Biochemist: The target is a lytic cellulose monooxygenase (C4-dehydrogenating) from Sordariomycetes.

Target sequence: MVCGQSGSKSGSVINVAPGDRLGTYWGHVIGGAQFANDADHPIAKSHKGPVMAYLAKVDNAASASTSGLKWFKIWEDGFDTGSRKWGVDNMISNQGWTYFNLPSCIAPGQYLLRAEIIALHSAKNQGQAQFYQSCAQINVSGSGTFTPSSTVSFPGAYKANDPGILVSIYGKTGQPDNDGKPYTIPGPKVISC

Starting minibinder: MKEKREYVTFKGIEYEVIFLKGDNGSYFVIIRPTDPDVSFDDLDISDEEFSKFLAEKAKELLS

In silico complex, binder last:
């Protein structure tokens, strides 16, 4: 799935500027029931994995098809071997929030912004990693000139056997801490301005 | 996508905060100080404290 639930397009396109702080707030239990004081809010703690954000340039963000888009990554939070925390752990500890800056070099124009979580709690079996996406429609202002030298497609960017997708995150102790080992986040590298 | 724009003050600095409802139980936010001479890179703001403040505002504003 490219964005969250298909057909969520609207007429709203929100202006953003270089230097703006962007972020996500996951206000619902992903894949589960919602109620007050839900212990699985925003996502069950067992759903360890990376969190990342992508942009795709489009002619008109309010009407753009989600097929055939060329995506580039602007931010990621994977797994820290020192703290043994995942991007999902940091998001949960921030009450469902993640933050990142709009890169200063982004060329002006309209984009779709894609937020993604990859949950790895069942990912030891091929095809069992869980993918959660949500999209926003933005218009970037300013005088940036960045044009990505390479982009990826969704679907297409993630291979089912990618070592960051087909992976057991449970170590010798049974803890979902990747046995303290580095984790390679799937997809392209975050762009450099 | 329905937007909601608010001006909030945190630790003496006013911010424009724009909430955009996503399609999978999420919101996107755009946050900027209203003073153009102020940059996030120049602010001594703990992300944890700011997140708690915004979470309370989100409950009030986005319910």

Structural biologist: Every structure and outcome here comes from prediction, with no affinity measured.

Biochemist: What does S26L+F28E+I30L do to the binder?

Structural biologist: Predicted binding is much weaker, and no reliable pose emerges. Originally, binder S26 hydrogen-bonds to target S134, while binder F28 and I30 cover a patch including target I14, V16, L113 and A136. Putting a charge on that greasy surface is probably costly, though the mutations aren't separated.

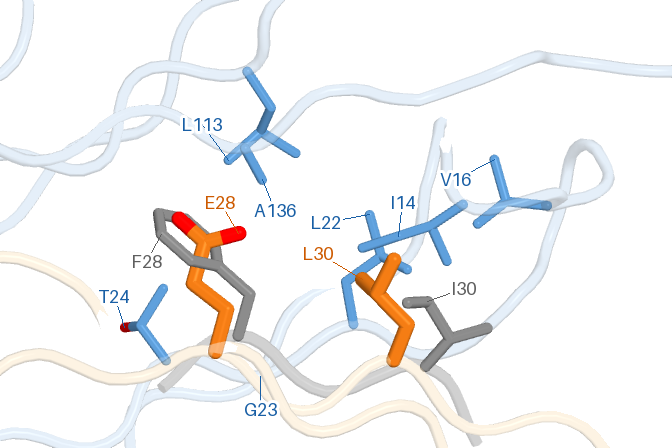
F28E and I30L near target I14, V16 and L113, with old side chains gray, new ones orange and target residues blue. In every panel, a dashed line is a polar contact in that particular model; only those that persist from model to model count as bonds in the text.

Biochemist: And F19L+F28N+F40W?

Structural biologist: It is a poorer predicted binder than the start, with uncertain placement. The original rings of F19, F28 and F40 meet target W97, L113 and R21, respectively. A small, polar asparagine seems ill suited to replace F28.

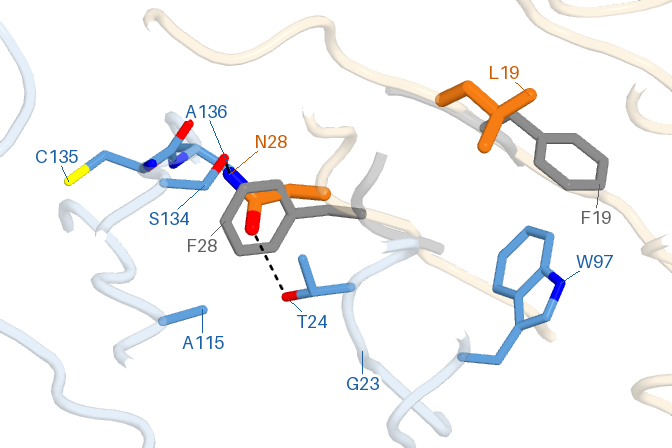
F28N and F19L with target T24, W97 and A136.

Biochemist: How about L20K+F28R?

Structural biologist: Predicted binding is reduced. Binder L20, which lies against target I14, and F28 both become charged. There is no dependable pose, but lost hydrophobic packing is a reasonable inference.

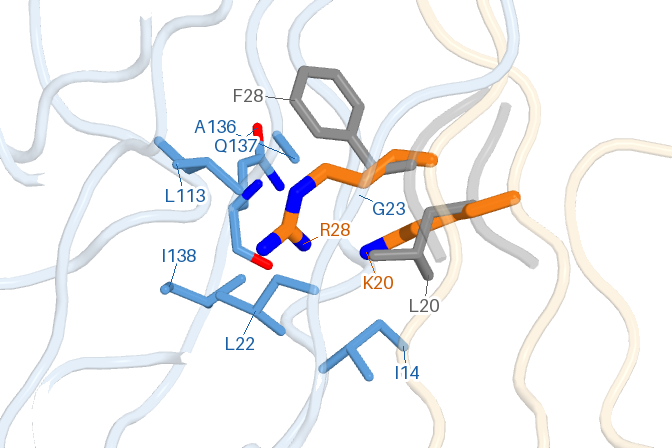
F28R and L20K, overlaid on the starting pose, near target I14, L113 and I138.

Biochemist: What happens with F28Q+V29A+F40W?

Structural biologist: It is predicted to bind more weakly, again without a clear pose. Binder V29 normally pairs its backbone with target G23 and rests on target W97, which alanine would cover less well. Every round so far makes binder position 28 polar, suggesting a shared cause.

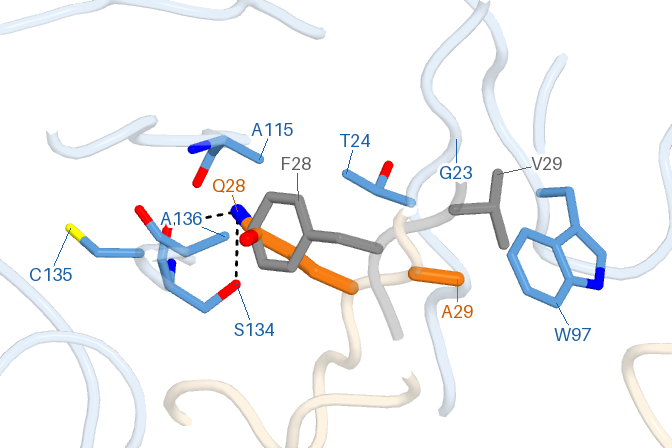
F28Q and V29A beside target G23, W97 and A136.

Biochemist: What about D47M+A55L+K59E, in the binder's helix?

Structural biologist: Predicted binding is much stronger, making this the incumbent. Binder position 47 trades a salt bridge with target R21 for packing on target Y99, while binder D41 takes up a bridge to that arginine. Binder L55 reaches target Y25, where alanine only grazed target Q95 and W97, and binder E59 gains contact with target G31. Larger hydrophobic side chains against aromatic rings plausibly explain the gain.

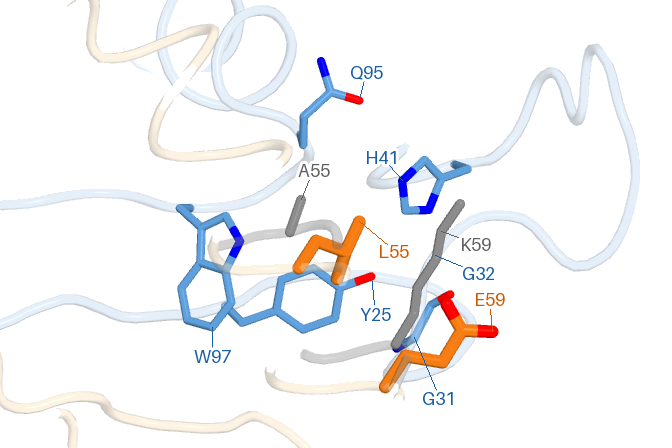
A55L and K59E with target Y25, G31 and W97.

Biochemist: And adding F40L+L62V?

Structural biologist: That is predicted to destabilize the complex. Binder positions 40 and 62 still touch target R21 and I30, respectively. Smaller side chains may fit less snugly, but the contacts offer no clear explanation.

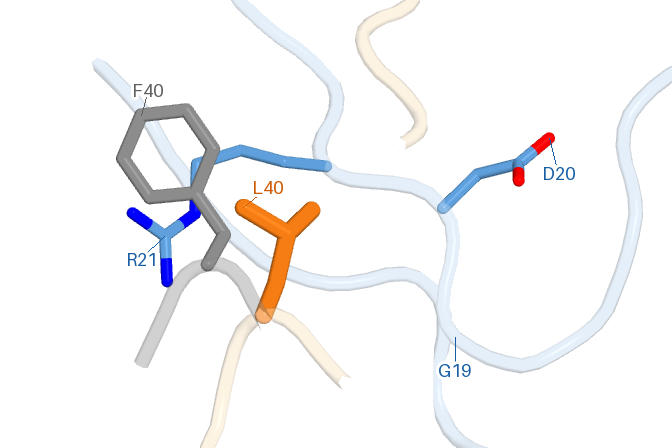
F40L beside target D20 and R21.

Biochemist: How does E3Q+L20A+D23E fare?

Structural biologist: Predicted binding is improved, and all three carry forward. Binder Q3 keeps its contacts with target S12 and I14 and adds a hydrogen bond to the backbone of target V13. Binder A20 still meets target I14. Binder E23 gives up aspartate's bonds to target G4 and C135 and merely brushes target S10, so the gain is only partly explained.

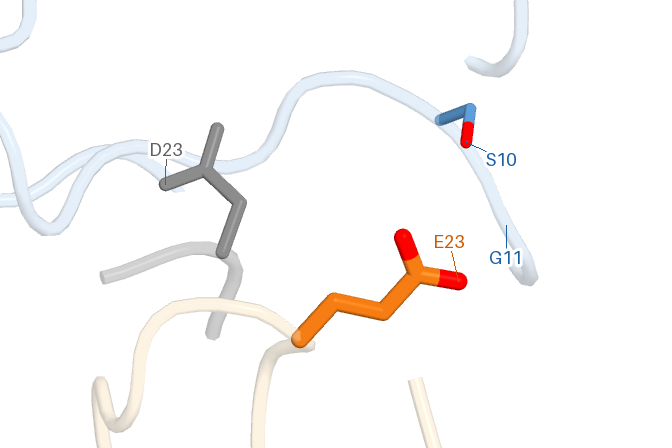
D23E, with the binders superimposed, near target S10 and G11.

Biochemist: What comes of R32S+E59A?

Structural biologist: It is a far poorer predicted binder and cannot be placed reliably. Serine cannot reproduce the salt bridge from binder R32 to target D20, and alanine shortens the side chain touching target G31. I suspect the bridge matters more.

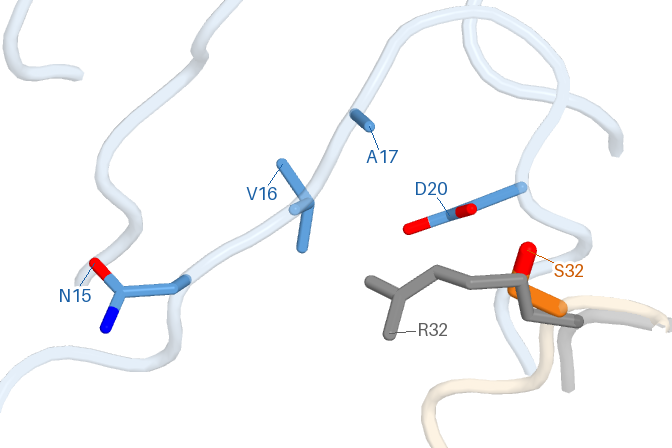
R32S, overlaid on the incumbent's pose, near target N15 and D20.

Biochemist: And N24Y+E59I?

Structural biologist: Predicted binding is essentially unchanged, so the incumbent stays. Binder N24 hardly reaches target S6, whereas tyrosine contacts target C3 and Q5 and bonds to the backbone of target G7, with no net benefit. Binder I59 still meets target G31. That position's charge looks dispensable, pointing to R32S in the previous round.

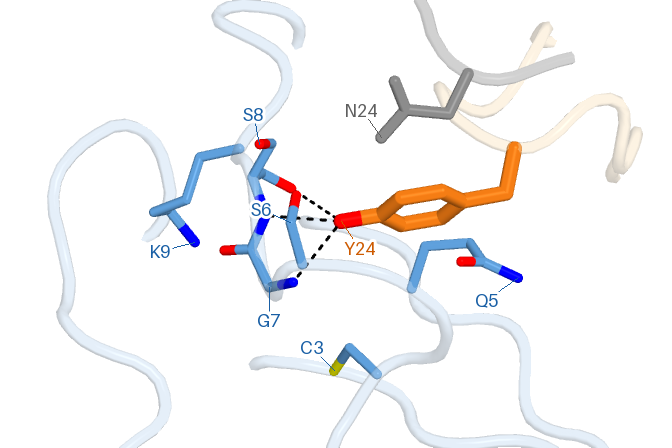
N24Y among target C3, Q5 and G7.

Biochemist: What does I30N+F40E+A58M give?

Structural biologist: About the same predicted binding, and it isn't kept. Binder N30 loses target I14 but hydrogen-bonds to target D20. Binder E40 replaces packing on target R21 with a salt bridge, and binder position 58 shifts from target I30 to target Y25 and W97. Gains and losses may cancel.

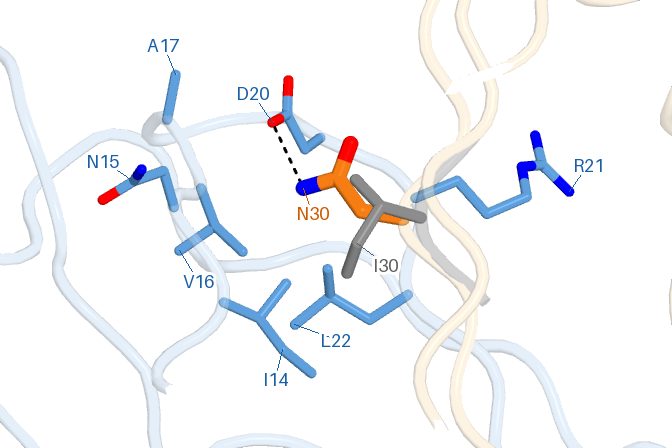
I30N with target I14, V16, D20 and L22.

Biochemist: How about F40V+S51M+A58L?

Structural biologist: Predicted binding is weaker. Binder V40 stays on target R21, and binder L58 reaches target Y25 and W97. Methionine at binder position 51 packs against target W97 and Y99 but forfeits serine's hydrogen bonds to target N94 and Y99, while binder L54 loses that tyrosine. A small hydroxyl may suit position 51 better.

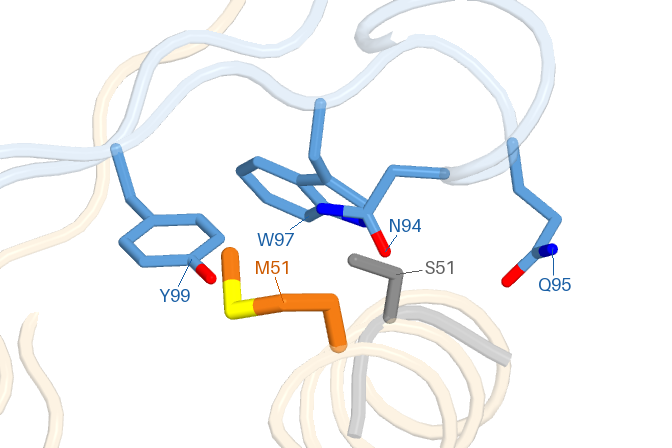
S51M beside target N94, W97 and Y99.

Biochemist: And G22L+I30V?

Structural biologist: This is predicted to bind far more tightly and becomes the incumbent. Where glycine had no lasting contact, binder L22 sits against target A136. Binder V30 releases target I14 but retains target V16, D20 and L22. Nearby, binder N24 and S26 gain hydrogen bonds to target S134 and the Y25 backbone, respectively. The leucine may extend the hydrophobic patch, although neither mutation appears alone.

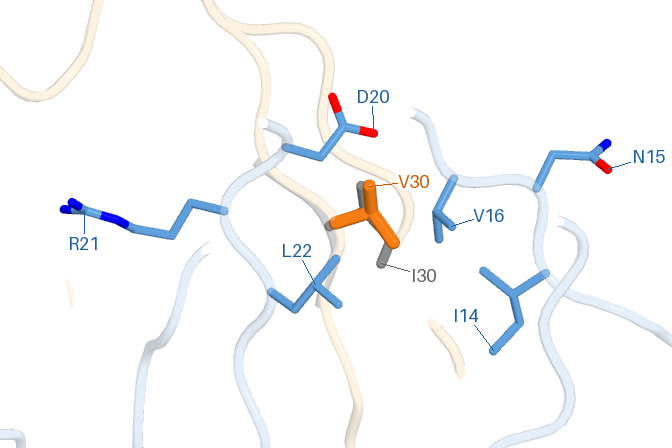
I30V with target I14, V16, D20 and L22.

Biochemist: What is the effect of N24D+S46D?

Structural biologist: Predicted binding is sharply reduced, with no trustworthy pose. In the incumbent, binder N24 bonds to target S134, while binder S46 has no persistent partner. A charge at position 24 is therefore the likelier problem.

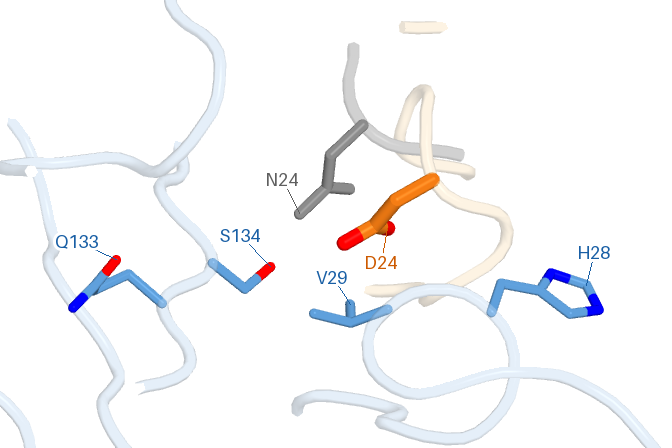
N24D, overlaid on the incumbent's pose, near target H28 and S134.

Biochemist: And R5K+N24D+S46D?

Structural biologist: It is predicted to destabilize the complex greatly. The binder docks differently, with its K5 engaging target S12 and V13, which arginine did not. Neither new aspartate holds the target, and position 24's bond to target S134 is gone.

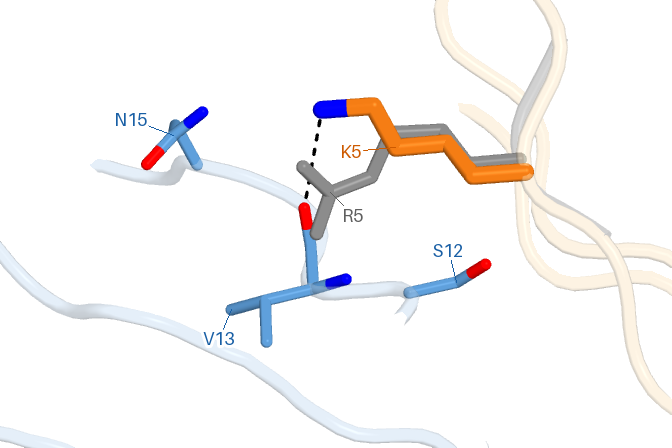
R5K, with the binders superimposed, beside target S12 and V13.

Biochemist: What about M1N+I18E?

Structural biologist: Predicted binding is far weaker, and the pose is unresolved. Binder M1 ordinarily lies across target S12, I14 and Q137, while binder I18 skims target I14 and N15. Polar replacements may strip nonpolar cover from that isoleucine on the target.

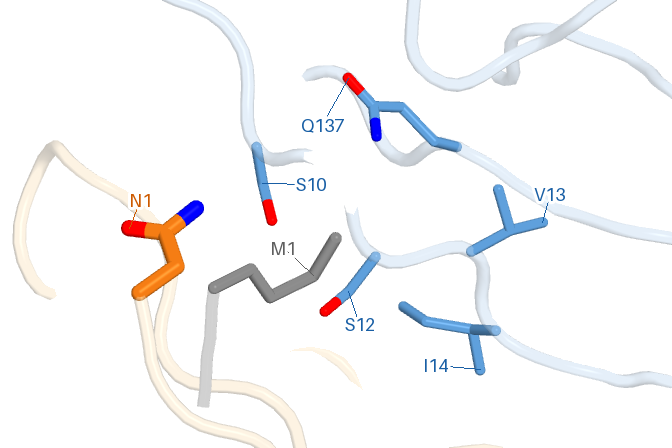
M1N, overlaid on the incumbent's pose, near target S12, I14 and Q137.

Biochemist: How does N24M+S26L+V29Y do?

Structural biologist: It is a much poorer predicted binder. Binder Y29 keeps the backbone pairing with target G23 and adds contacts with target T24, T98 and Y99. However, binder M24 loses the bond to target S134, and binder L26 swaps its bond to target Y25 for packing on target W26 and S134. Binder G25 and Y27 also leave target H28, so extra bulk may unseat the strand.

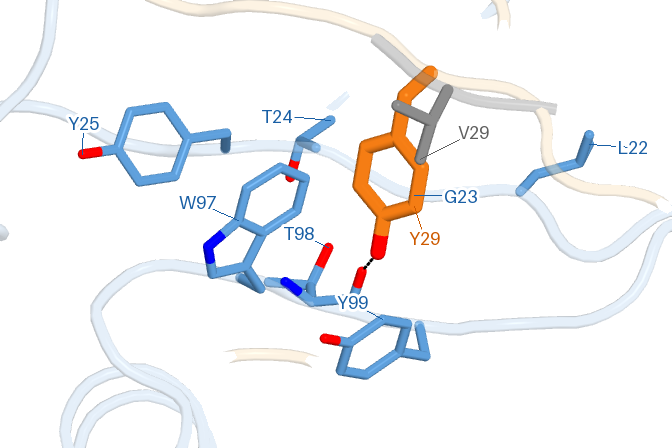
V29Y among target G23, W97, T98 and Y99.

Biochemist: And K11E+N24D+S46D?

Structural biologist: It is predicted to bind much more weakly, in an altered pose. Binder D24 meets target Q5 instead of S134, while binder positions 11 and 46 remain without stable contacts. N24D is again suspect, but it never appears without S46D.

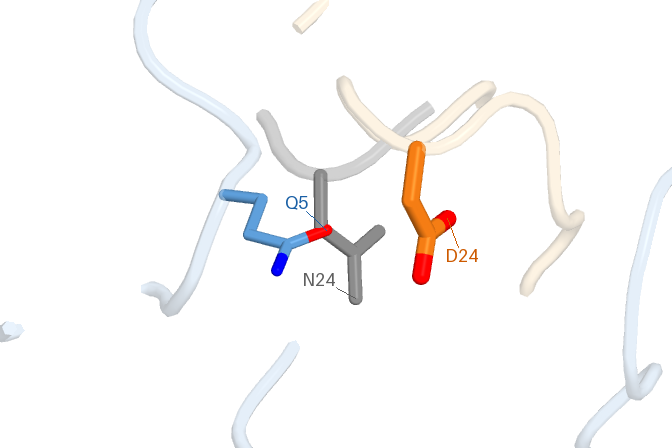
N24D, with the binders superimposed, beside target Q5.

Biochemist: Which design comes out best?

Structural biologist: The one carrying E3Q+L20A+G22L+D23E+I30V+D47M+A55L+K59E, with a confidently modelled interface and much stronger predicted binding than the start.

Its sequence: MKQKREYVTFKGIEYEVIFAKLENGSYFVVIRPTDPDVSFDDLDISMEEFSKFLLEKAEELLS

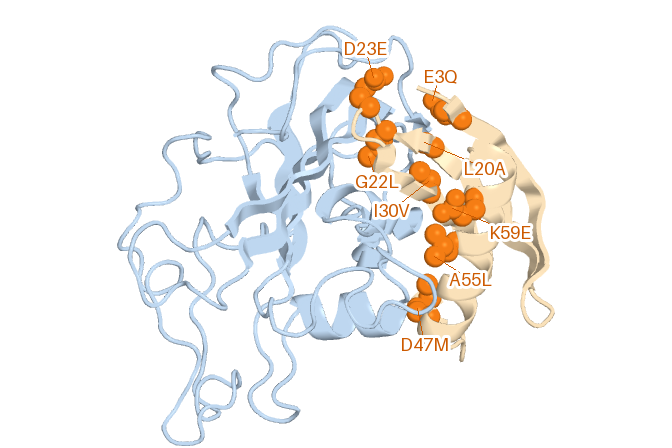
The final complex, with the target pale blue, the binder pale orange and side chains that differ from the start as orange spheres.

Biochemist: So what does this target want from a binder?

Structural biologist: The predictions favor a strand whose Y27, V29 and I31 pair backbones with target Y25, G23 and R21. Around it, they favor hydrophobic binder M1, L22, F28 and V30 over target I14, V16, L113 and A136, and a helix presenting nonpolar M47, L54 and L55 to target Y25, W97 and Y99. The preferred polar partners are binder R32 for target D20, neutral Q3 and N24 for target V13 and S134, and small S26 and S51 for target Y25 and Y99.

Since the mutations come in groups, individual preferences remain inferences. On the binder, the predictions argue against polar replacements for F28, losing R32, making M1 and I18 polar together, pairing aspartates at 24 and 46, and putting bulky side chains in place of S26 or S51.